# Editing a nanobody against a Bacteroidota dihydroxy-acid dehydratase

Target, dihydroxy-acid dehydratase from Bacteroidota (possibly one domain of it): MADIKKGTVIRGLKNANLKPFSSEEVDQHGRLLDASVNSIEGSNNIAAIMVGMAPAMHAYGTRTSTAEKIIQKGGRVLKAPIPGNPNHCLISGLELKDANNLFS

Starting nanobody, numbered sequentially along the chain: EVQLVESGGGVVQPGGSLRLSCVASRIISGGGIIAWYRQTPGNQRDWLATIRPGDRTLYADSVKGRFTVSRDNAKNTVYLQMNSLRPEDTALYYCRDPNFDYWGQGTLVTVSS

In silico complex, binder last:
């Protein structure tokens, strides 16, 4: 899987508490493991990035950050296209508190 | 609609083995990621193992060496082979598809004399 190294990263809000990430998305060390986002390498075009993001995944809106900020905090954004969403990616390695702060 | 169904849970003696299955309702060819979790009463679900594209695997320290995750893409099924089971492995076991944030309903594993 190829890394996204720069550009806007979009996380959909799936519930009313408006926290982008939950404690059930982490590994044994409290770091995100395969948390779903959308991104296109080098792009800041939000509309293009969101193509294929299922409505349920952003029922309560979206939050954005950048691949650069995620990498600076020790995370990775990996391309993981799925049927219907060619821009699907996964964040791993980012501490839960940092993830929720970066996507605030 | 995509659904995940776990099966293969049951009662087994300490030191025994079980193989759990996670069947997805549609094929996620080449790109599917499935993770296994377990939950005891009063606690959140704990991550155990993940299988990623290319059949790359990750394991929590508590199960590394005893549990093995594998995939049969032709059957759209992911397996968790559990060996050397201990009473503390007693839990409700779930599979999760992080691409869609789907969870199965769980299958119960009881490790008891």
């Amino acid at each position: 899987m190829a890394d996204i190294k720069k550009g806007t990263v979009i996380r959909g809000l799936k519930n009313a508490n408006l926290k982008p990430f939950s404690s059930e998305e982490v590994d044994q060390h409290g770091r995100l493991l395969d948390a779903s986002v959308n991104s296109i390498e080098g792009s800041n075009n939000i509309a293009a990035i969101m193509v294929g993001m299922a409505p349920a995944m952003h029922a309560y809106g979206t939050r954005t950050s950048t691949a650069e900020k995620i990498i600076q905090k020790g995370g990775r954004v990996l391309k993981a296209p799925i049927p219907g969403n060619p821009n699907h990616c996964l964040i791993s390695g980012l501490e839960l508190k940092d993830a929720n702060n970066l996507f605030s | 609609e995509v659904q995940l169904v776990e099966s293969g849970g049951g009662v087994v003696q300490p030191g025994g083995s079980l193989r759990l299955s996670c069947v997805a309702s549609r094929i996620i060819s080449g790109g599917g990621i499935i993770a296994w979790y377990r939950q005891t009463p009063g606690n959140q679900r704990d991550w155990l193992a993940t299988i990623r594209p290319g059949d790359r695997t990750l394991y929590a320290d508590s199960v590394k060496g005893r549990f093995t995750v594998s995939r049969d893409n032709a059957k759209n099924t992911v397996y968790l082979q559990m060996n050397s089971l201990r009473p503390e492995d007693t839990a409700l076991y779930y599979c999760r598809d992080p691409n869609f944030d789907y969870w199965g309903q769980g299958t119960l594993v009881t490790v008891s004399s």

All structures and binding changes here are computational predictions, not observations.

## L58S + F100I

This variant brings a large predicted loss against the starting design, our initial reference. Binder L58, in CDR2, grazes target L33, while F100, in CDR3, lightly meets target M57 and I82. Both edits remove hydrophobic surface, and the variant cannot be placed reliably. Such light contacts do little to explain the loss, and neither edit can be singled out.

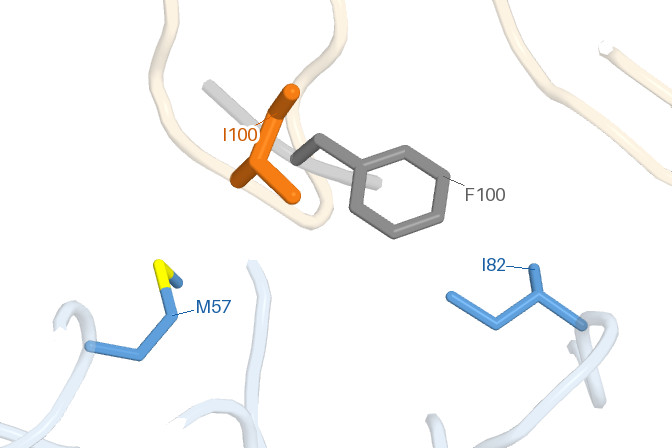
F100I near target M57 and I82, with the old side chain gray, the new one orange and target residues blue. Dashes in these pictures mark polar contacts in a single prediction; a bond that most other predictions lack is treated as absent in the text.

## R56T + D101T

Predicted binding is essentially unchanged, so the reference stays. In CDR2, threonine gives up R56's faint contact with target M1. In CDR3, T101 still rests against target K14 but cannot keep aspartate's salt bridge. Binder W103 gains a hydrogen bond to target E24, which may compensate.

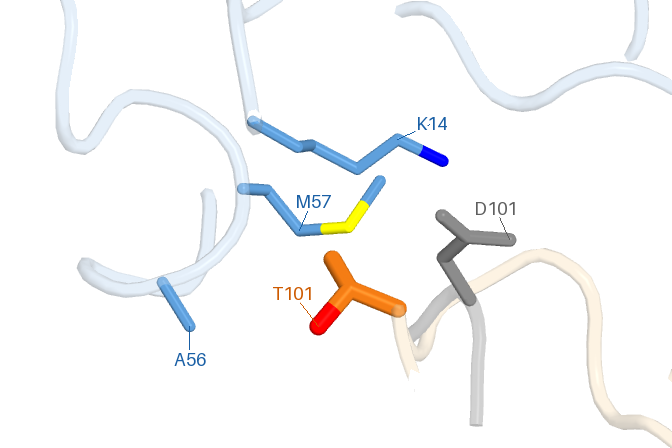
D101T with target K14, A56 and M57, the old binder laid onto the new pose.

## R52W

A large predicted loss follows. Binder R52, in CDR2, lies against target M1 and forms a salt bridge with D34 on a target strand. Tryptophan replaces a flexible, positive side chain with a rigid, neutral ring system, and no dependable binding position emerges. Lost charge pairing and added bulk are both plausible causes.

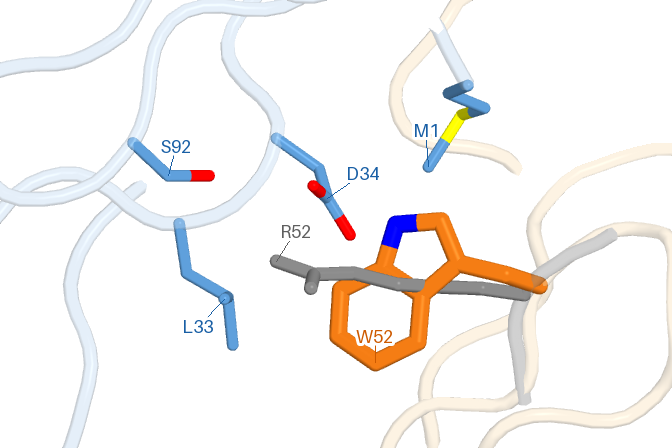
R52W near target M1, L33, D34 and S92, the variant laid onto the earlier design's pose.

## T50S

The result is a predicted gain, and this variant becomes the reference. Binder position 50, in CDR2, only brushes target L33 and D34 with either residue. The new contacts are in the framework: Q44 settles against target S23 and hydrogen-bonds to its backbone, and the backbone of R45 bonds to target E24. Removing a methyl group may let the nanobody seat more closely.

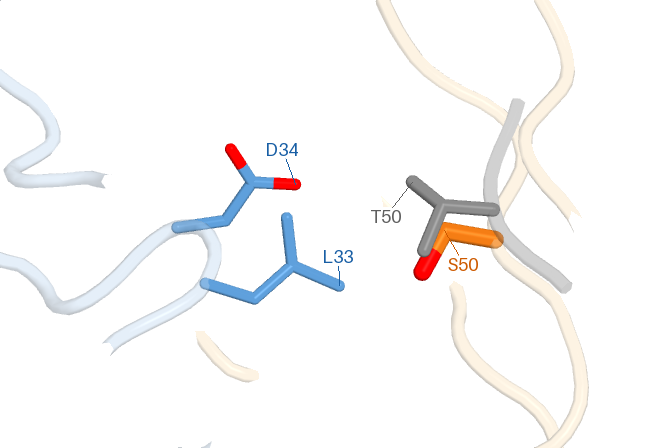
T50S beside target L33 and D34.

## R52N + P98R + F100I

Together these edits give a large predicted loss. Binder N52 touches target L90 and hydrogen-bonds to D34, but the salt bridge is gone. In CDR3, R98 trades proline's backbone bond to target S36 for bonds to K14, L33 and D34. Binder I100 only skims the target, where F100 sat against A54 and I82.

The pose shifts, and despite new contacts elsewhere, binder Y37 and Q44 lose their hydrogen bonds to target E24 and S23. Local additions can evidently accompany a poorer overall fit.

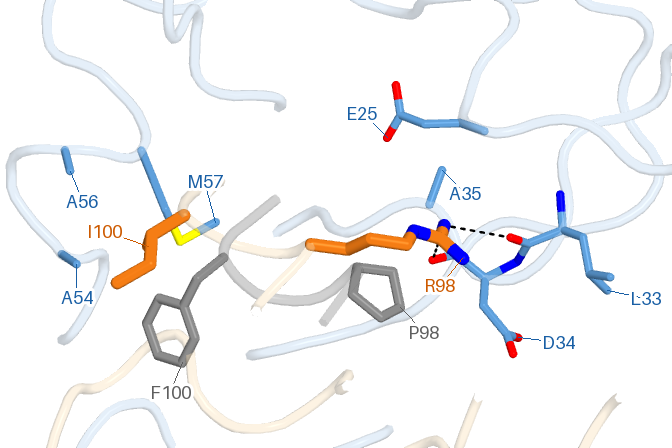
P98R and F100I with target residues including L33, D34, A54 and M57.

## I33V + R96W

Here the predicted loss is large, and the complex has no trustworthy arrangement. Binder I33, in CDR1, covers target D34 and L90, and valine shortens its reach. R96, in CDR3, bonds to the backbone of target E24 and pairs with E25. Tryptophan cannot neutralize that acidic helix, a likely cost, though the edits are not separated.

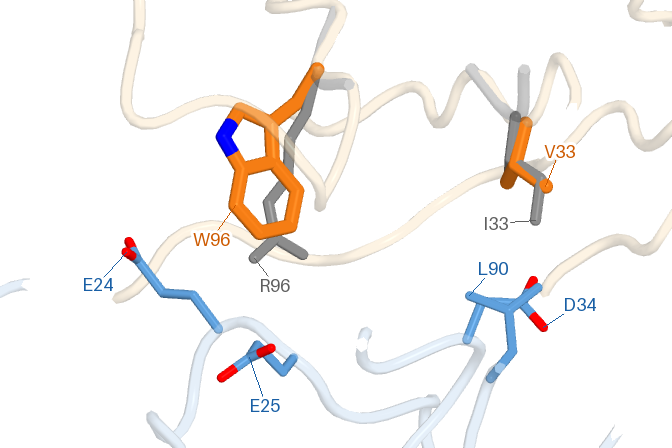
R96W and I33V near target E24, E25, D34 and L90, the variant laid onto the earlier design's pose.

## R96K + N99Y

The prediction shows neither gain nor loss, and the edits are dropped. Binder K96 retains the bond to target E24's backbone but loses the E25 salt bridge. In CDR3, Y99 keeps asparagine's contact with target I82 and H88, spreads onto S36 and M57, and exchanges hydrogen bonds to S36 and H88 for bonding to N85. Binder Q44 releases target S23. Broader packing may offset the lost polar contacts.

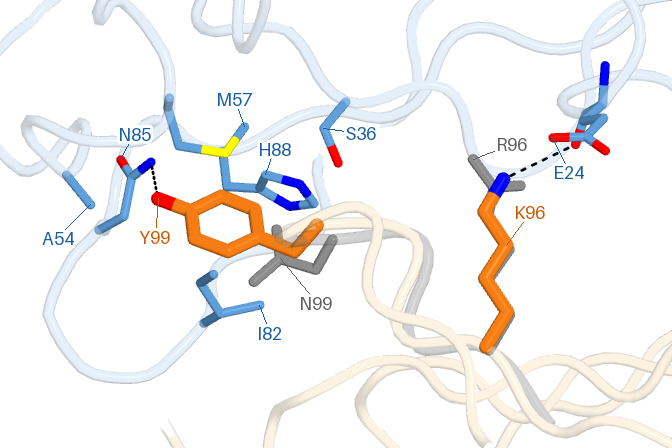
N99Y and R96K with target E24, S36, M57, I82, N85 and H88.

## I33Q + S50L

This pair produces a large predicted loss, leaving the binder's placement uncertain. Glutamine puts a polar amide where binder I33 meets the hydrophobic target L90. Leucine adds bulk at binder position 50, next to target L33 and D34, where a smaller residue helped. Either change could disturb the fit.

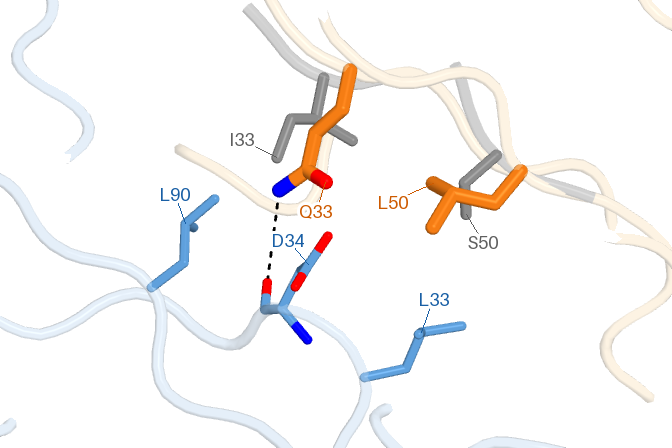
I33Q and S50L near target L33, D34 and L90.

## S50Y

Tyrosine alone causes a large predicted loss, with no credible docking arrangement. Binder S50 makes only glancing contact with target L33 and D34, but light contact need not mean spare room. Since serine improves on threonine and both bulkier variants fare badly, the space is probably tight.

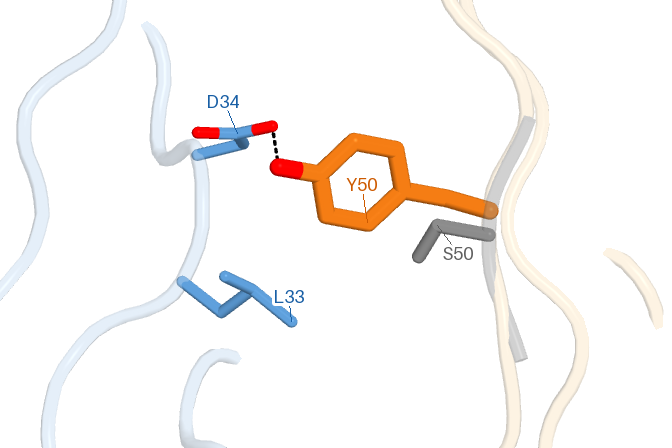
S50Y beside target L33 and D34.

## I34M + F100Y

A predicted gain makes this variant the reference. Binder position 34, in CDR1, has no lasting target contact before or after. Y100 keeps its ring against target I82 but no longer lies against A54, and binder N99 loses a hydrogen bond to target H88. These contacts do not explain the gain, and neither edit can take the credit alone.

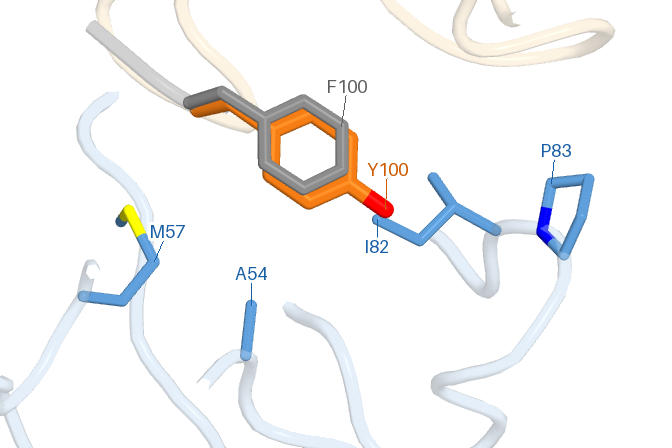
F100Y with target A54, M57, I82 and P83.

## M34I + P98K + D101E

These edits yield a further predicted gain and are carried forward as the reference. Binder position 34 returns to isoleucine, still without steady target contact. K98 keeps proline's backbone bond to target S36 and adds a salt bridge with E25, a hydrogen bond to L33's backbone and contact with D34.

Binder D101 merely rested against target K14 in the previous reference. The longer E101 forms salt bridges with target R11 and K14, bonds to S36's backbone and touches M57, although it approaches the like-charged E25. Binder Y100 now bonds to target P83's backbone, while Q44 and R45 give up some contacts with target S23 and E24. Matching both the acidic and the basic groups of the target plausibly outweighs those costs.

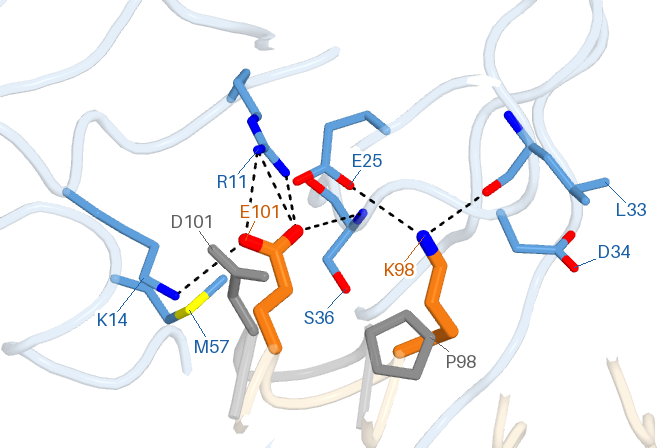
D101E and P98K with target R11, K14, E25, L33, D34, S36 and M57.

## R52Y + K98S

The variant suffers a large predicted loss. Binder Y52 touches and hydrogen-bonds to target D34 but offers no countercharge. S98 retains only the backbone bond to target S36, losing E25, L33 and D34. Binder I33 also leaves target D34 and L90, and Y37 releases E24. Removing positive charge opposite an acidic surface is a reasonable explanation.

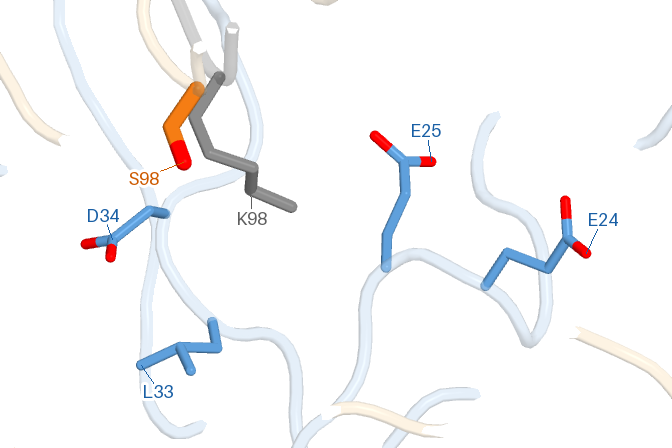
K98S near target E24, E25, L33 and D34.

## K98F

On its own, this edit leads to a large predicted loss and an unresolved binding mode. Binder K98 pairs with target E25 and donates a hydrogen bond to L33's backbone. A phenyl ring can do neither, and probably fits poorly among these polar groups.

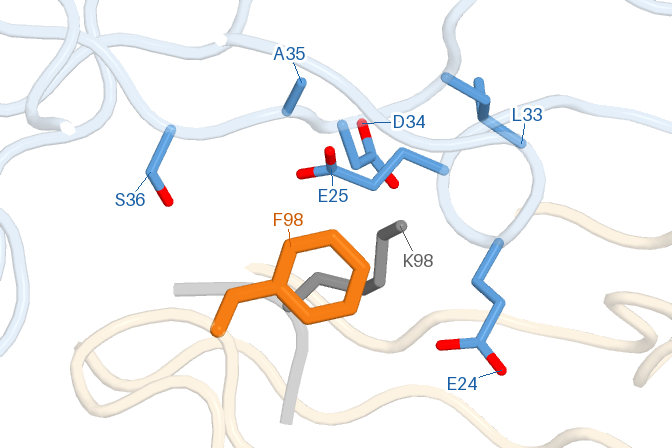
K98F near target E24, E25, L33, D34 and S36.

## E101K

Reversing the charge gives a large predicted loss. Binder K101 only grazes target K14, abandoning glutamate's salt bridges and its contacts with target S36 and M57. Farther away, binder D61 loses target Q28. Repulsion from target R11 and K14 likely outweighs any attraction to E25.

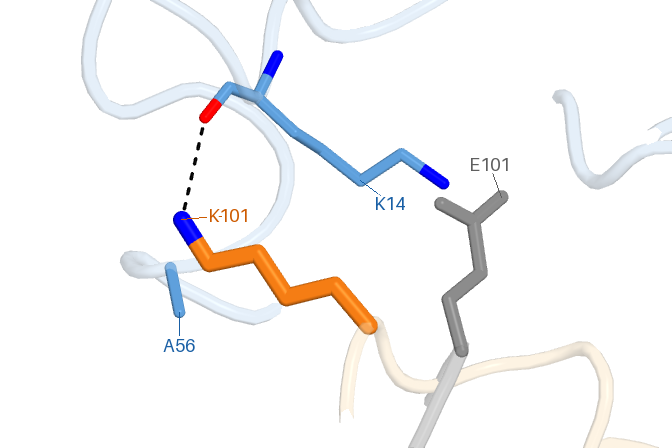
E101K with target K14 and A56, the old binder laid onto the new pose.

## E101W

Again the predicted loss is large. Binder W101 leans on target K14 without replacing glutamate's salt bridges. Some contacts appear elsewhere, but binder R96 loses its hold on target E24 and E25. Since neutral threonine was tolerated in an earlier setting, the cost probably reflects both ring bulk and the loss of glutamate's more extensive network.

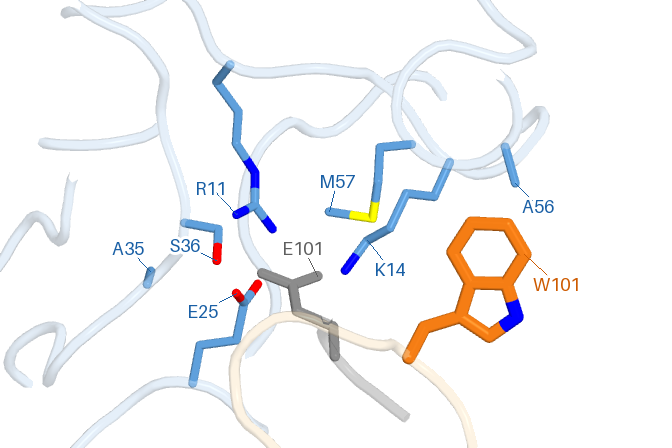
E101W with target R11, K14, E25, S36 and M57.

## N99Y + E101D

This combination gives a predicted loss, though a more moderate one. Binder Y99 contacts target S36, M57, I82 and H88 and hydrogen-bonds to K14, A54 and N85. D101 keeps the negative charge but scarcely reaches target K14 and forms no salt bridge. The pose moves, separating binder D61 from target Q28. Side-chain length may matter alongside charge, although tyrosine could also drive the shift.

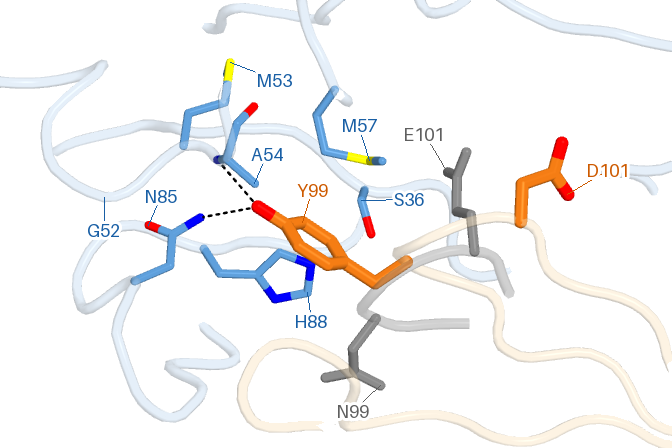
N99Y and E101D with target residues including S36, A54, M57, N85 and H88.

## Y59F + K98F + Y100L

The outcome is a large predicted loss, without a reliable pose. Y59F removes a hydroxyl from a CDR2 residue that lightly touches target Q28. Y100L removes the binder ring that meets target I82 and bonds to P83. K98F was very damaging alone, so this variant says little about the other edits.

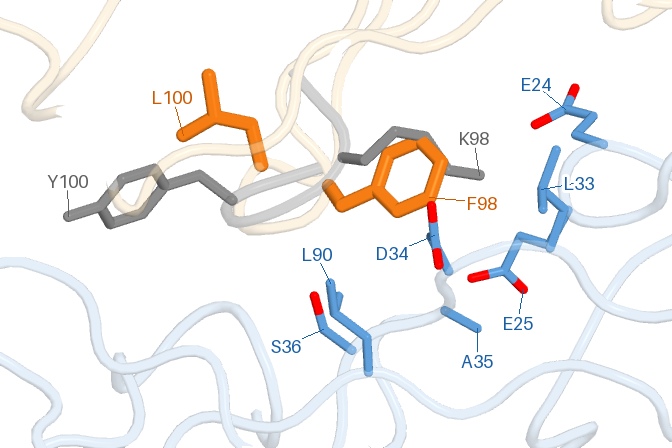
K98F and Y100L with target residues including E25, L33, D34 and S36.

## K98W + Y100V

A large predicted loss results, and the binder's position is poorly defined. Tryptophan removes binder K98's charge pairing with target E25, as phenylalanine did. Valine is too short to mimic binder Y100 at target I82 and cannot form a side-chain hydrogen bond to P83. Either could contribute.

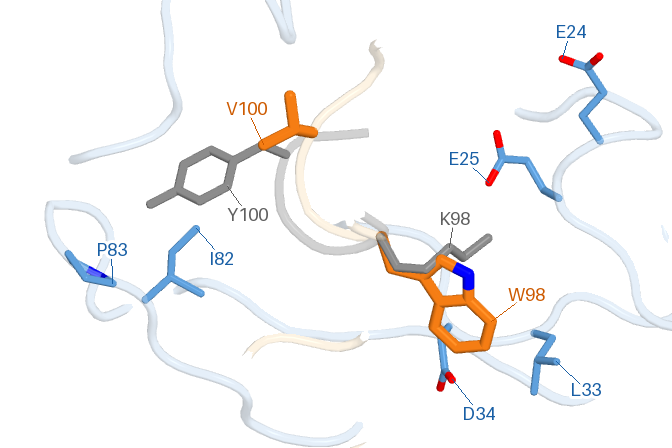
K98W and Y100V near target E25, L33, D34, I82 and P83, the variant laid onto the earlier design's pose.

## The resulting design and the target's preferences

The best design carries T50S + P98K + F100Y + D101E. It shows a large predicted gain over the start and has a confidently modelled interface.

Final sequence: EVQLVESGGGVVQPGGSLRLSCVASRIISGGGIIAWYRQTPGNQRDWLASIRPGDRTLYADSVKGRFTVSRDNAKNTVYLQMNSLRPEDTALYYCRDKNYEYWGQGTLVTVSS

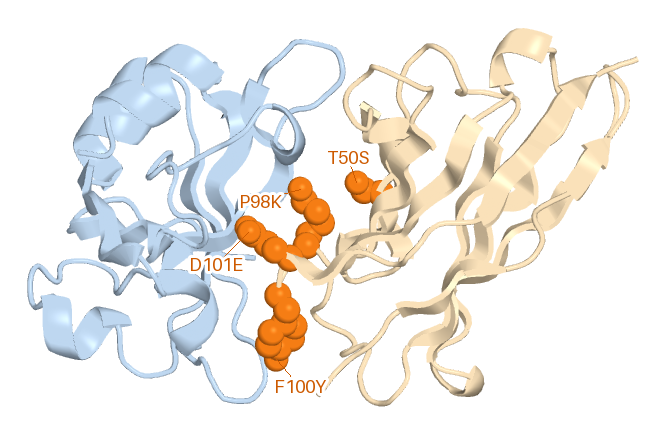
The final complex, with the target pale blue, the binder pale orange and side chains that differ from the start as orange spheres.

The predictions favor complementary charges with suitable reach: binder R52 opposite target D34, R96 and K98 opposite E25, and E101 opposite R11 and K14. Charge alone is no guarantee, since variants containing R98 or E101D lose ground, albeit alongside other edits.

Around these pairs, the favored design keeps binder position 50 small, a hydrophobic I33 against target L90, and N99 and an aromatic Y100 against target I82, though the evidence for these last positions comes from combined edits. The framework also carries the interface: binder Y37, Q44 and R45 hold target S23 and E24, W47 covers target D27 and L33, and D61 meets target Q28.

The predictions argue against bulk at binder position 50, aromatic replacements at 52, 98 or 101, and positive charge at 101. They favor local edits that leave the rest of the nanobody well seated.